The target was a VanZ family protein from a Deltaproteobacteria bacterium. Its binding site was a largely hydrophobic surface made of several helices and their neighbouring loops, with a few polar and charged side chains.

Target sequence: MNILPLDRGRLLRWIPALSWCAMIFWASGQSDPGIVPPIPFADKVLHFGAYALLGLLFAFAQAASWPQIATPWIAILLTALYGVGDEFHQAFVPGRDFDPFDMLADALGGSAGAWLSFRLGLPAQMEAGWRAIRHSVKGWLKRSPTNADL

Starting minibinder sequence: SKLRRIIRMVRRFFRRQNRKFRRFVRRQKRAERRAEKIAAGLSGKDRRRFLARFYARQFFDAIAFQIKTYLDFFLLFNEIFDELDD

All structures and outcomes here came from computational modelling, so they are plausible but untested by experiment.

The binder had 86 residues. Its first helix lay against target W26 and the stretch from Q30 to I35, while its second ran from target P38 past M23 and I15 to R8. Each trial edited the best design so far, called the template.

Trial 1 combined Q28M, K29R, Y55I and Q66W, and the predicted verdict was neutral for binding. In the first helix, M28 still touched target I35 and R29 kept the salt bridge to target D32. In the second, W66 reached beyond target M23 to W26 and A27, but I55 lost the tyrosine's contacts with target I35 and P38. Gains and losses may have cancelled.

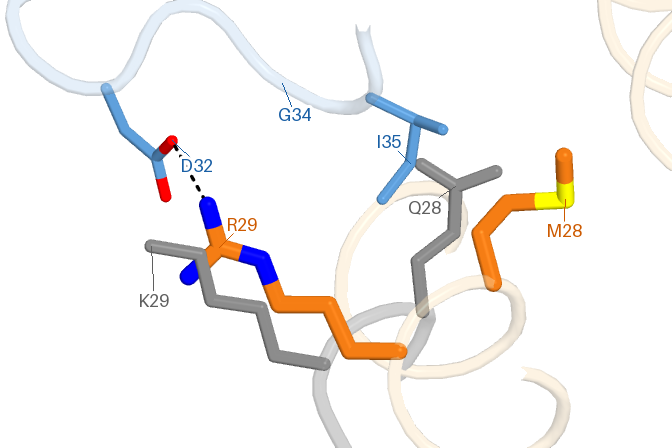
K29R and Q28M near target D32, G34 and I35, with old side chains gray, new ones orange and target residues blue. Throughout, dashed lines are the polar contacts of just the one model drawn; the text goes by what most predictions agree on, which may be fewer bonds.

Once A56L, Q66F, N78L and E79Q were introduced in trial 2, the design became a tighter binder in the model. All lay in the second helix. F66 added target W26 to its contact with M23. N78 had only grazed target I15, whereas L78 settled against I15 and V137, and Q79 newly met target W140. L56 made no steady contact, and binder D82 lost its salt bridge to target R8. Better burial of nonpolar surface probably helped, though no edit was isolated. All four entered the template.

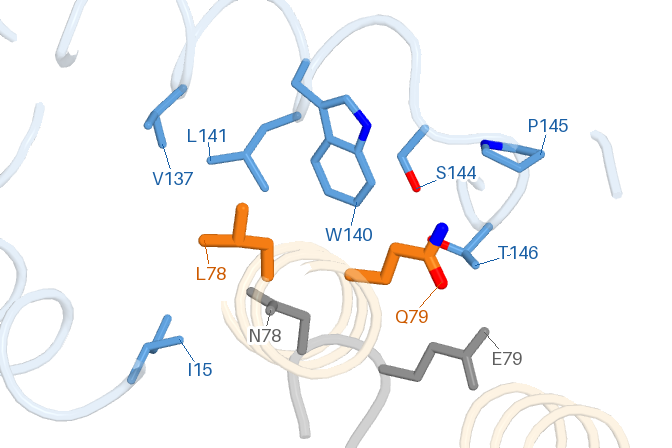
N78L and E79Q beside target I15, V137, W140 and L141.

Introduced in trial 3, F74W and E83L compromised the predicted affinity. W74 touched the same target residues as the phenylalanine, I15, P16 and W130, while L83 gave up a faint contact with target T146. The bulkier ring may have fitted less comfortably, but the contacts did not explain the decline.

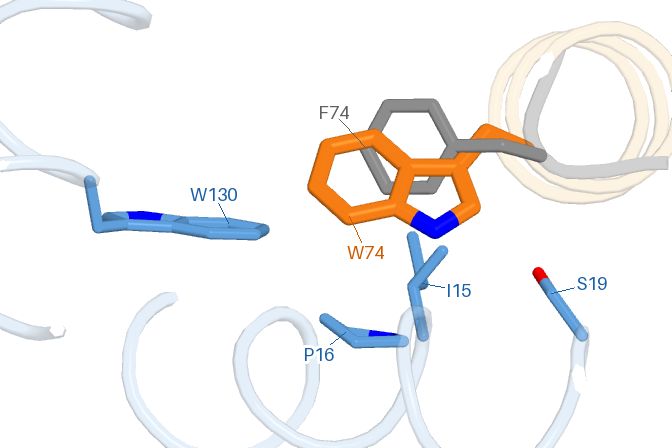
F74W among target I15, P16, S19 and W130.

Relative to the template, trial 4, with L75K and L78K, was expected to bind worse. K75 kept target W140 and added L141 and S144. K78 kept target I15 and exchanged V137 for L12 and L141, but brought its positive charge near target R8. Repulsion and the cost of burying charge probably outweighed the added contacts.

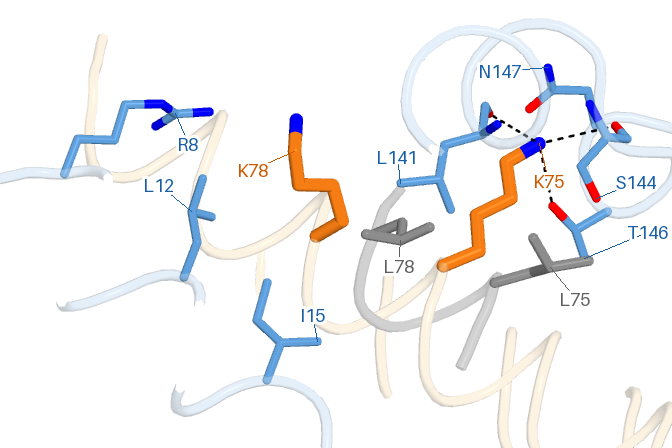
L78K and L75K near target R8, L12, I15, L141 and S144.

Trial 5 modified the binder through Q28I and F73L, and its computed affinity fell. F73 had spanned target A22, M23 and W26, but the smaller leucine no longer reached W26. I28 only brushed target I35, and other first-helix contacts with target P33, G34 and I35 disappeared. Either edit could have been responsible.

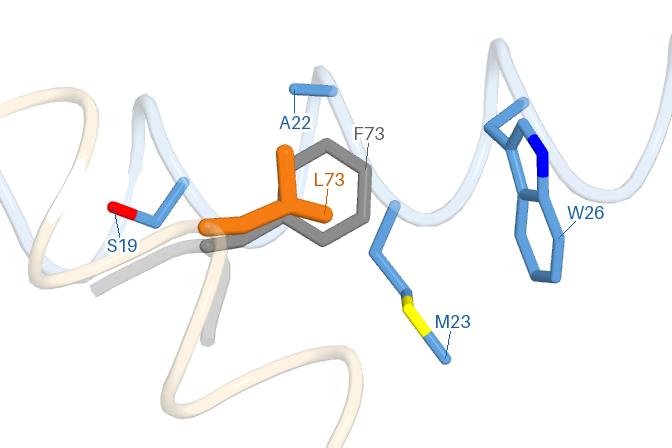
F73L facing target S19, A22, M23 and W26.

The variant in trial 6 carried K29R, E32D, F73L and Q79S, and was predicted to destabilize binding. R29 preserved the salt bridge to target D32, but the shortened side chains at binder positions 32 and 79 lost target I35 and W140, respectively. L73 again missed target W26. Two setbacks sharing that loss suggested that the phenylalanine mattered, without proving it.

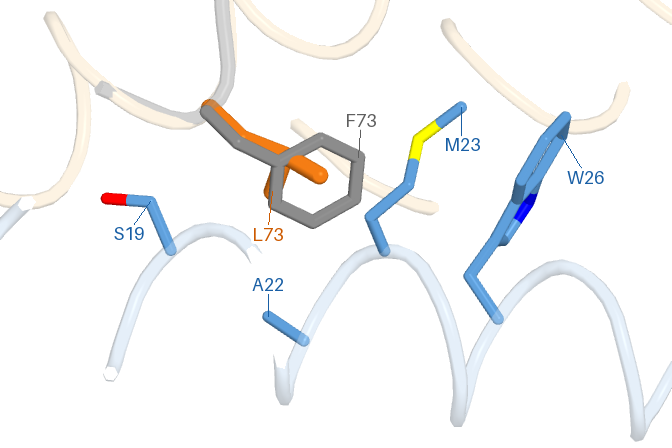
F73L with target A22, M23 and W26.

With R5S, N18H, F59L and L78I in place, trial 7 gave a weaker binder in the model. Positions 5 and 59 had no steady target contact before or after. In the first helix, N18 had hydrogen-bonded to target W26 and Q30, which H18 hardly reached. I78 kept target I15 and V137 and added L141. The lost hydrogen bonds were a plausible cause, as was isoleucine's lower preference for helices.

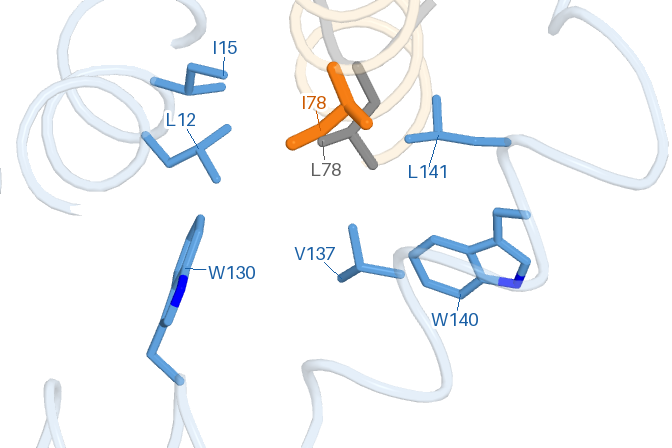
L78I among target I15, V137, W140 and L141.

In trial 8, N18R and L78P severely compromised the predicted affinity. The model could no longer place the binder reliably, so new contacts could not be read. Arginine replaced a compact hydrogen-bonding partner of target W26 and Q30. Proline replaced the leucine against target I15 and V137 and, lacking a backbone amide hydrogen, may have disrupted the second helix.

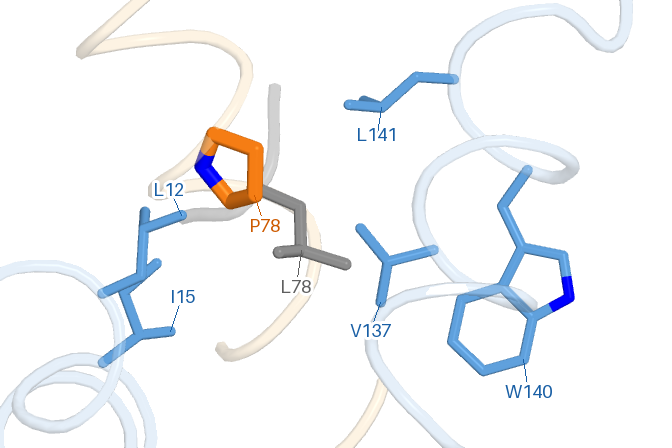
L78P near target L12, I15 and V137.

Trial 9, with Q28N, F74T, F77L and Q79W, was expected to bind worse than the template. N28 lost target I35. T74 traded packing against target I15, P16 and W130 for a hydrogen bond to S19. L77 kept target L18 and S19 but shifted from A22 to I15, and W79 moved from target W140 to P145. The new hydrogen bond probably could not repay the lost nonpolar packing.

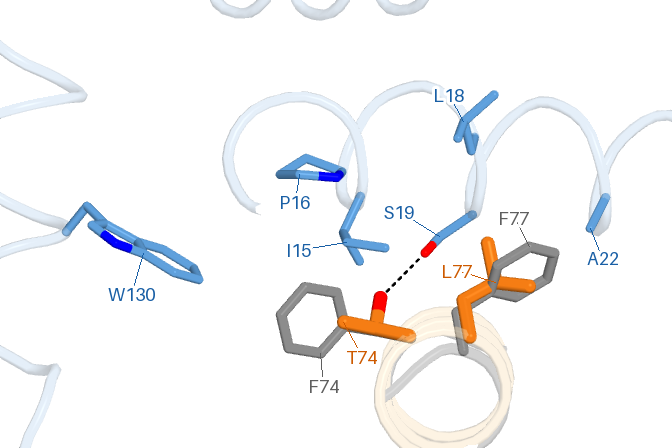
F77L and F74T beside target I15, P16, L18, S19 and A22.

Through F59Y and Y70Q, trial 10 altered the second helix, and the computed affinity held steady. Y70 had hydrogen-bonded to the backbone of target P16 and rested on S19, W20 and M23. Q70 instead bonded to target S19 and kept W20, while Y59 gained target P37. Either the ring at position 70 was dispensable or the other edit compensated.

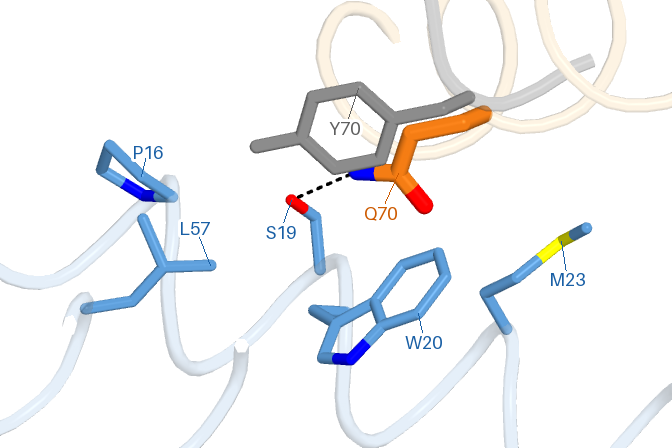
Y70Q near target P16, S19, W20 and M23.

Trial 11 paired F81Y with E83D, and the predicted verdict was neutral. Near the binder's C-terminus, Y81 retained the packing against target L12 and I15, and its contact with target R8 became a hydrogen bond to the backbone. D83 lost a marginal contact with target T146. The new bond may merely have replaced bonds to water.

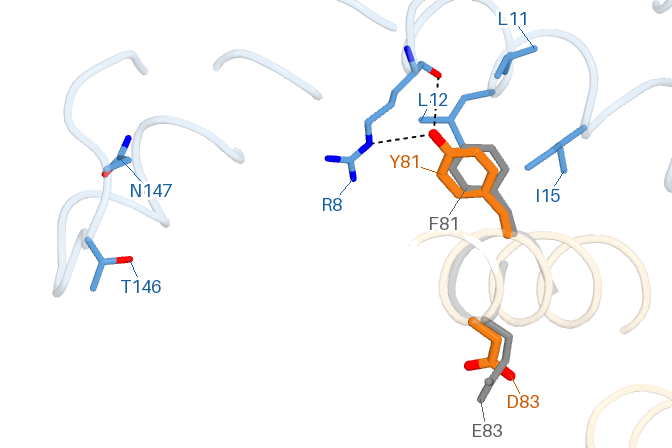
F81Y and E83D near target R8, L12, I15 and T146.

Once trial 12 introduced R5S, F21T, Y70R and D85E, the design became a far weaker binder in the model, with no dependable bound arrangement. F21 had covered target W26, Q30 and P33, and D85 had formed a salt bridge with target R8. Losing the ring at position 21, or placing a charge at position 70 near target W20 and M23, could have been costly, but the causes were inseparable.

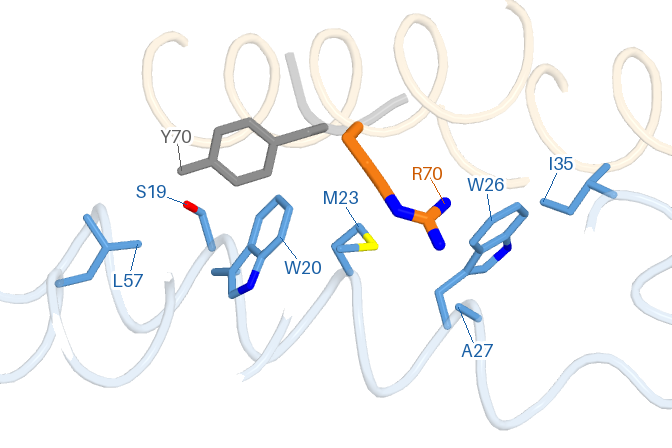
Y70R near target S19, W20 and M23.

Introduced in trial 13, E32K and E83R conserved the predicted affinity despite reversing two charges. K32 lay against target I35 as the glutamate had, suggesting that this contact relied on side-chain length more than charge. R83 made no steady contact, consistent with a peripheral position.

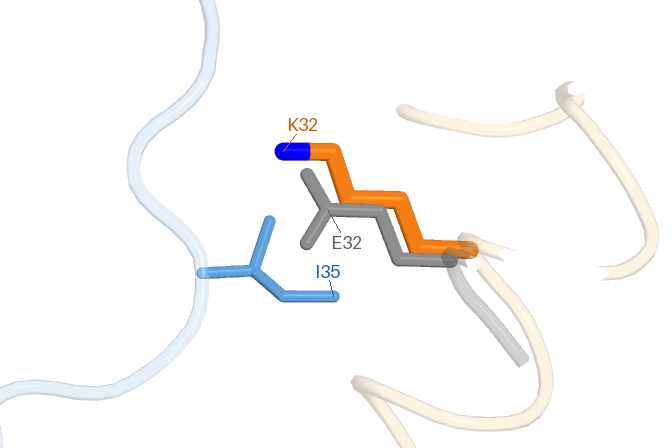
E32K beside target I35.

Relative to the template, F66M and E83N in trial 14 were expected to bind about the same. M66 kept target M23 but lost W26, and N83 stayed clear of the target. A flexible nonpolar side chain apparently sufficed at position 66, so the ring alone was unlikely to explain trial 2.

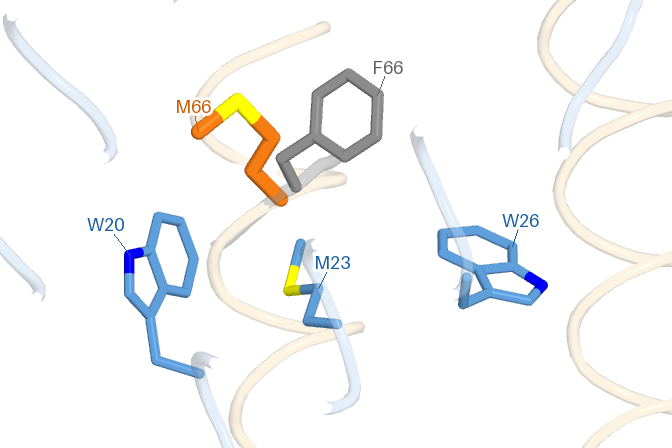
F66M near target W20, M23 and W26.

Trial 15 modified the binder through E32R and Y70G, and its computed affinity rose. R32 exchanged packing on target I35 for a hydrogen bond to the backbone of G34. G70 gave up the tyrosine's hydrogen bond and only skimmed target W20 and M23. Meanwhile, binder F21, F24 and V25 gathered around target I35, replacing binder Q28 and Y55. The arginine may have anchored this arrangement, or removing the tyrosine may have let the helices settle. Both edits entered the template.

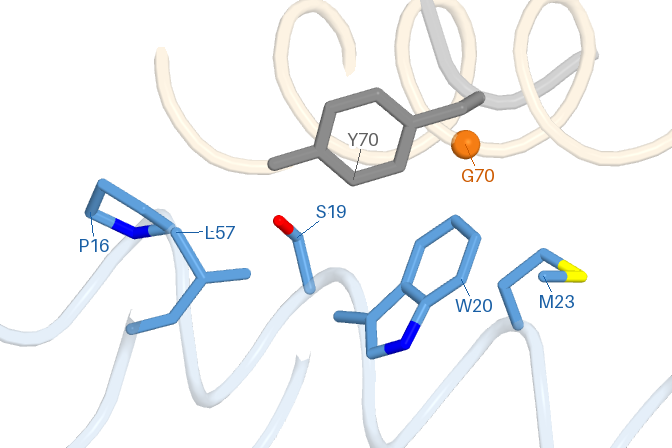
Y70G facing target P16, S19, W20 and M23.

The variant in trial 16 carried A62L and F74M, and was predicted to be neutral for binding. Where the alanine had grazed target I35, L62 met V36. M74 kept target P16 and W130 but lost I15, and binder L78 picked up target W130 and R134. Methionine seemed able to supply much of the phenylalanine's packing, possibly with help from L62.

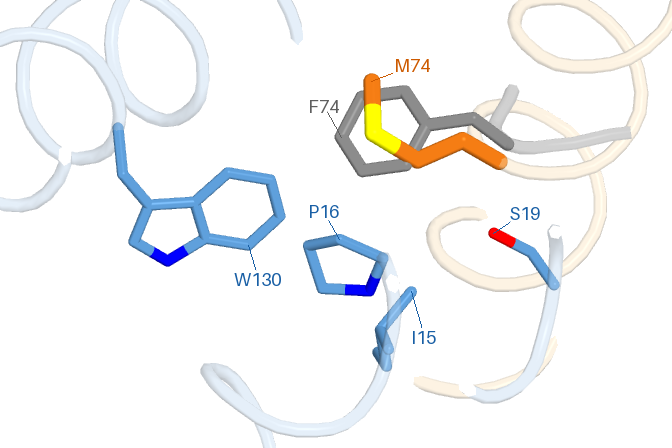
F74M among target I15, P16 and W130.

With V25S and I67L introduced in trial 17, the modelled binder became neither tighter nor weaker. S25 swapped the valine's contact with target I35 for a hydrogen bond to target D32, apparently an even trade. L67, like the isoleucine, had only slight contact with target W20 and L53.

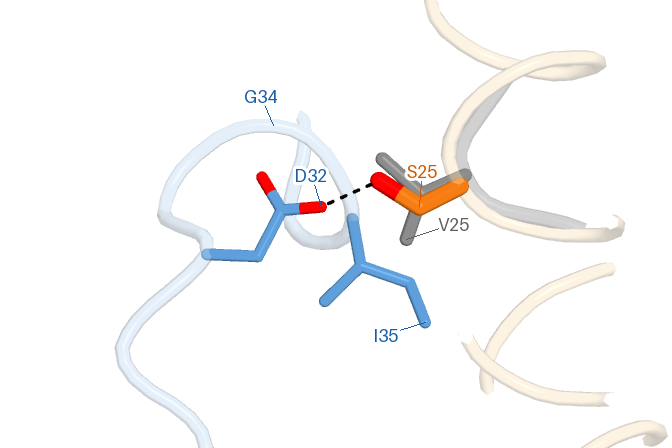
V25S near target D32, G34 and I35.

The best design overall was that of trial 15, carrying E32R, A56L, Q66F, Y70G, N78L and E79Q. It was predicted to bind better than the start, and its interface was modelled with confidence.

Final sequence: SKLRRIIRMVRRFFRRQNRKFRRFVRRQKRARRRAEKIAAGLSGKDRRRFLARFYLRQFFDAIAFFIKTGLDFFLLFLQIFDELDD

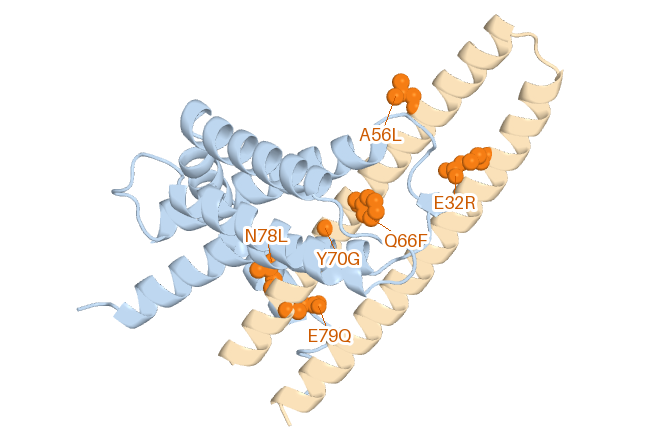
The whole final complex, with the target pale blue, the binder pale orange and side chains that differ from the start as orange spheres.

For this target, the predictions favored a long nonpolar face on the second helix. Binder F73 covered target A22, M23 and W26, F77 covered target L18 and A22, and L75 and Q79 met target W140. Leucine was favored at position 78 against target I15. Positions 66 and 74 accepted phenylalanine or methionine, and position 81 phenylalanine or tyrosine. On the first helix, the favored arrangement had F21 against target W26 and I35, with N18 hydrogen-bonded to W26. Polar anchors joined binder K29 to target D32, binder R32 to the target G34 backbone, and binder D85 to target R8. Position 83 tolerated varied polar residues, and position 70 did well as glycine when paired with R32.

Since edits always came in groups, the warnings were tentative. The predictions disfavored shrinking F21 or F73, replacing N18 with larger residues, putting tryptophan or threonine at position 74, and placing positive charge at positions 70, 75 or 78. At position 78 they also disfavored isoleucine and, above all, proline.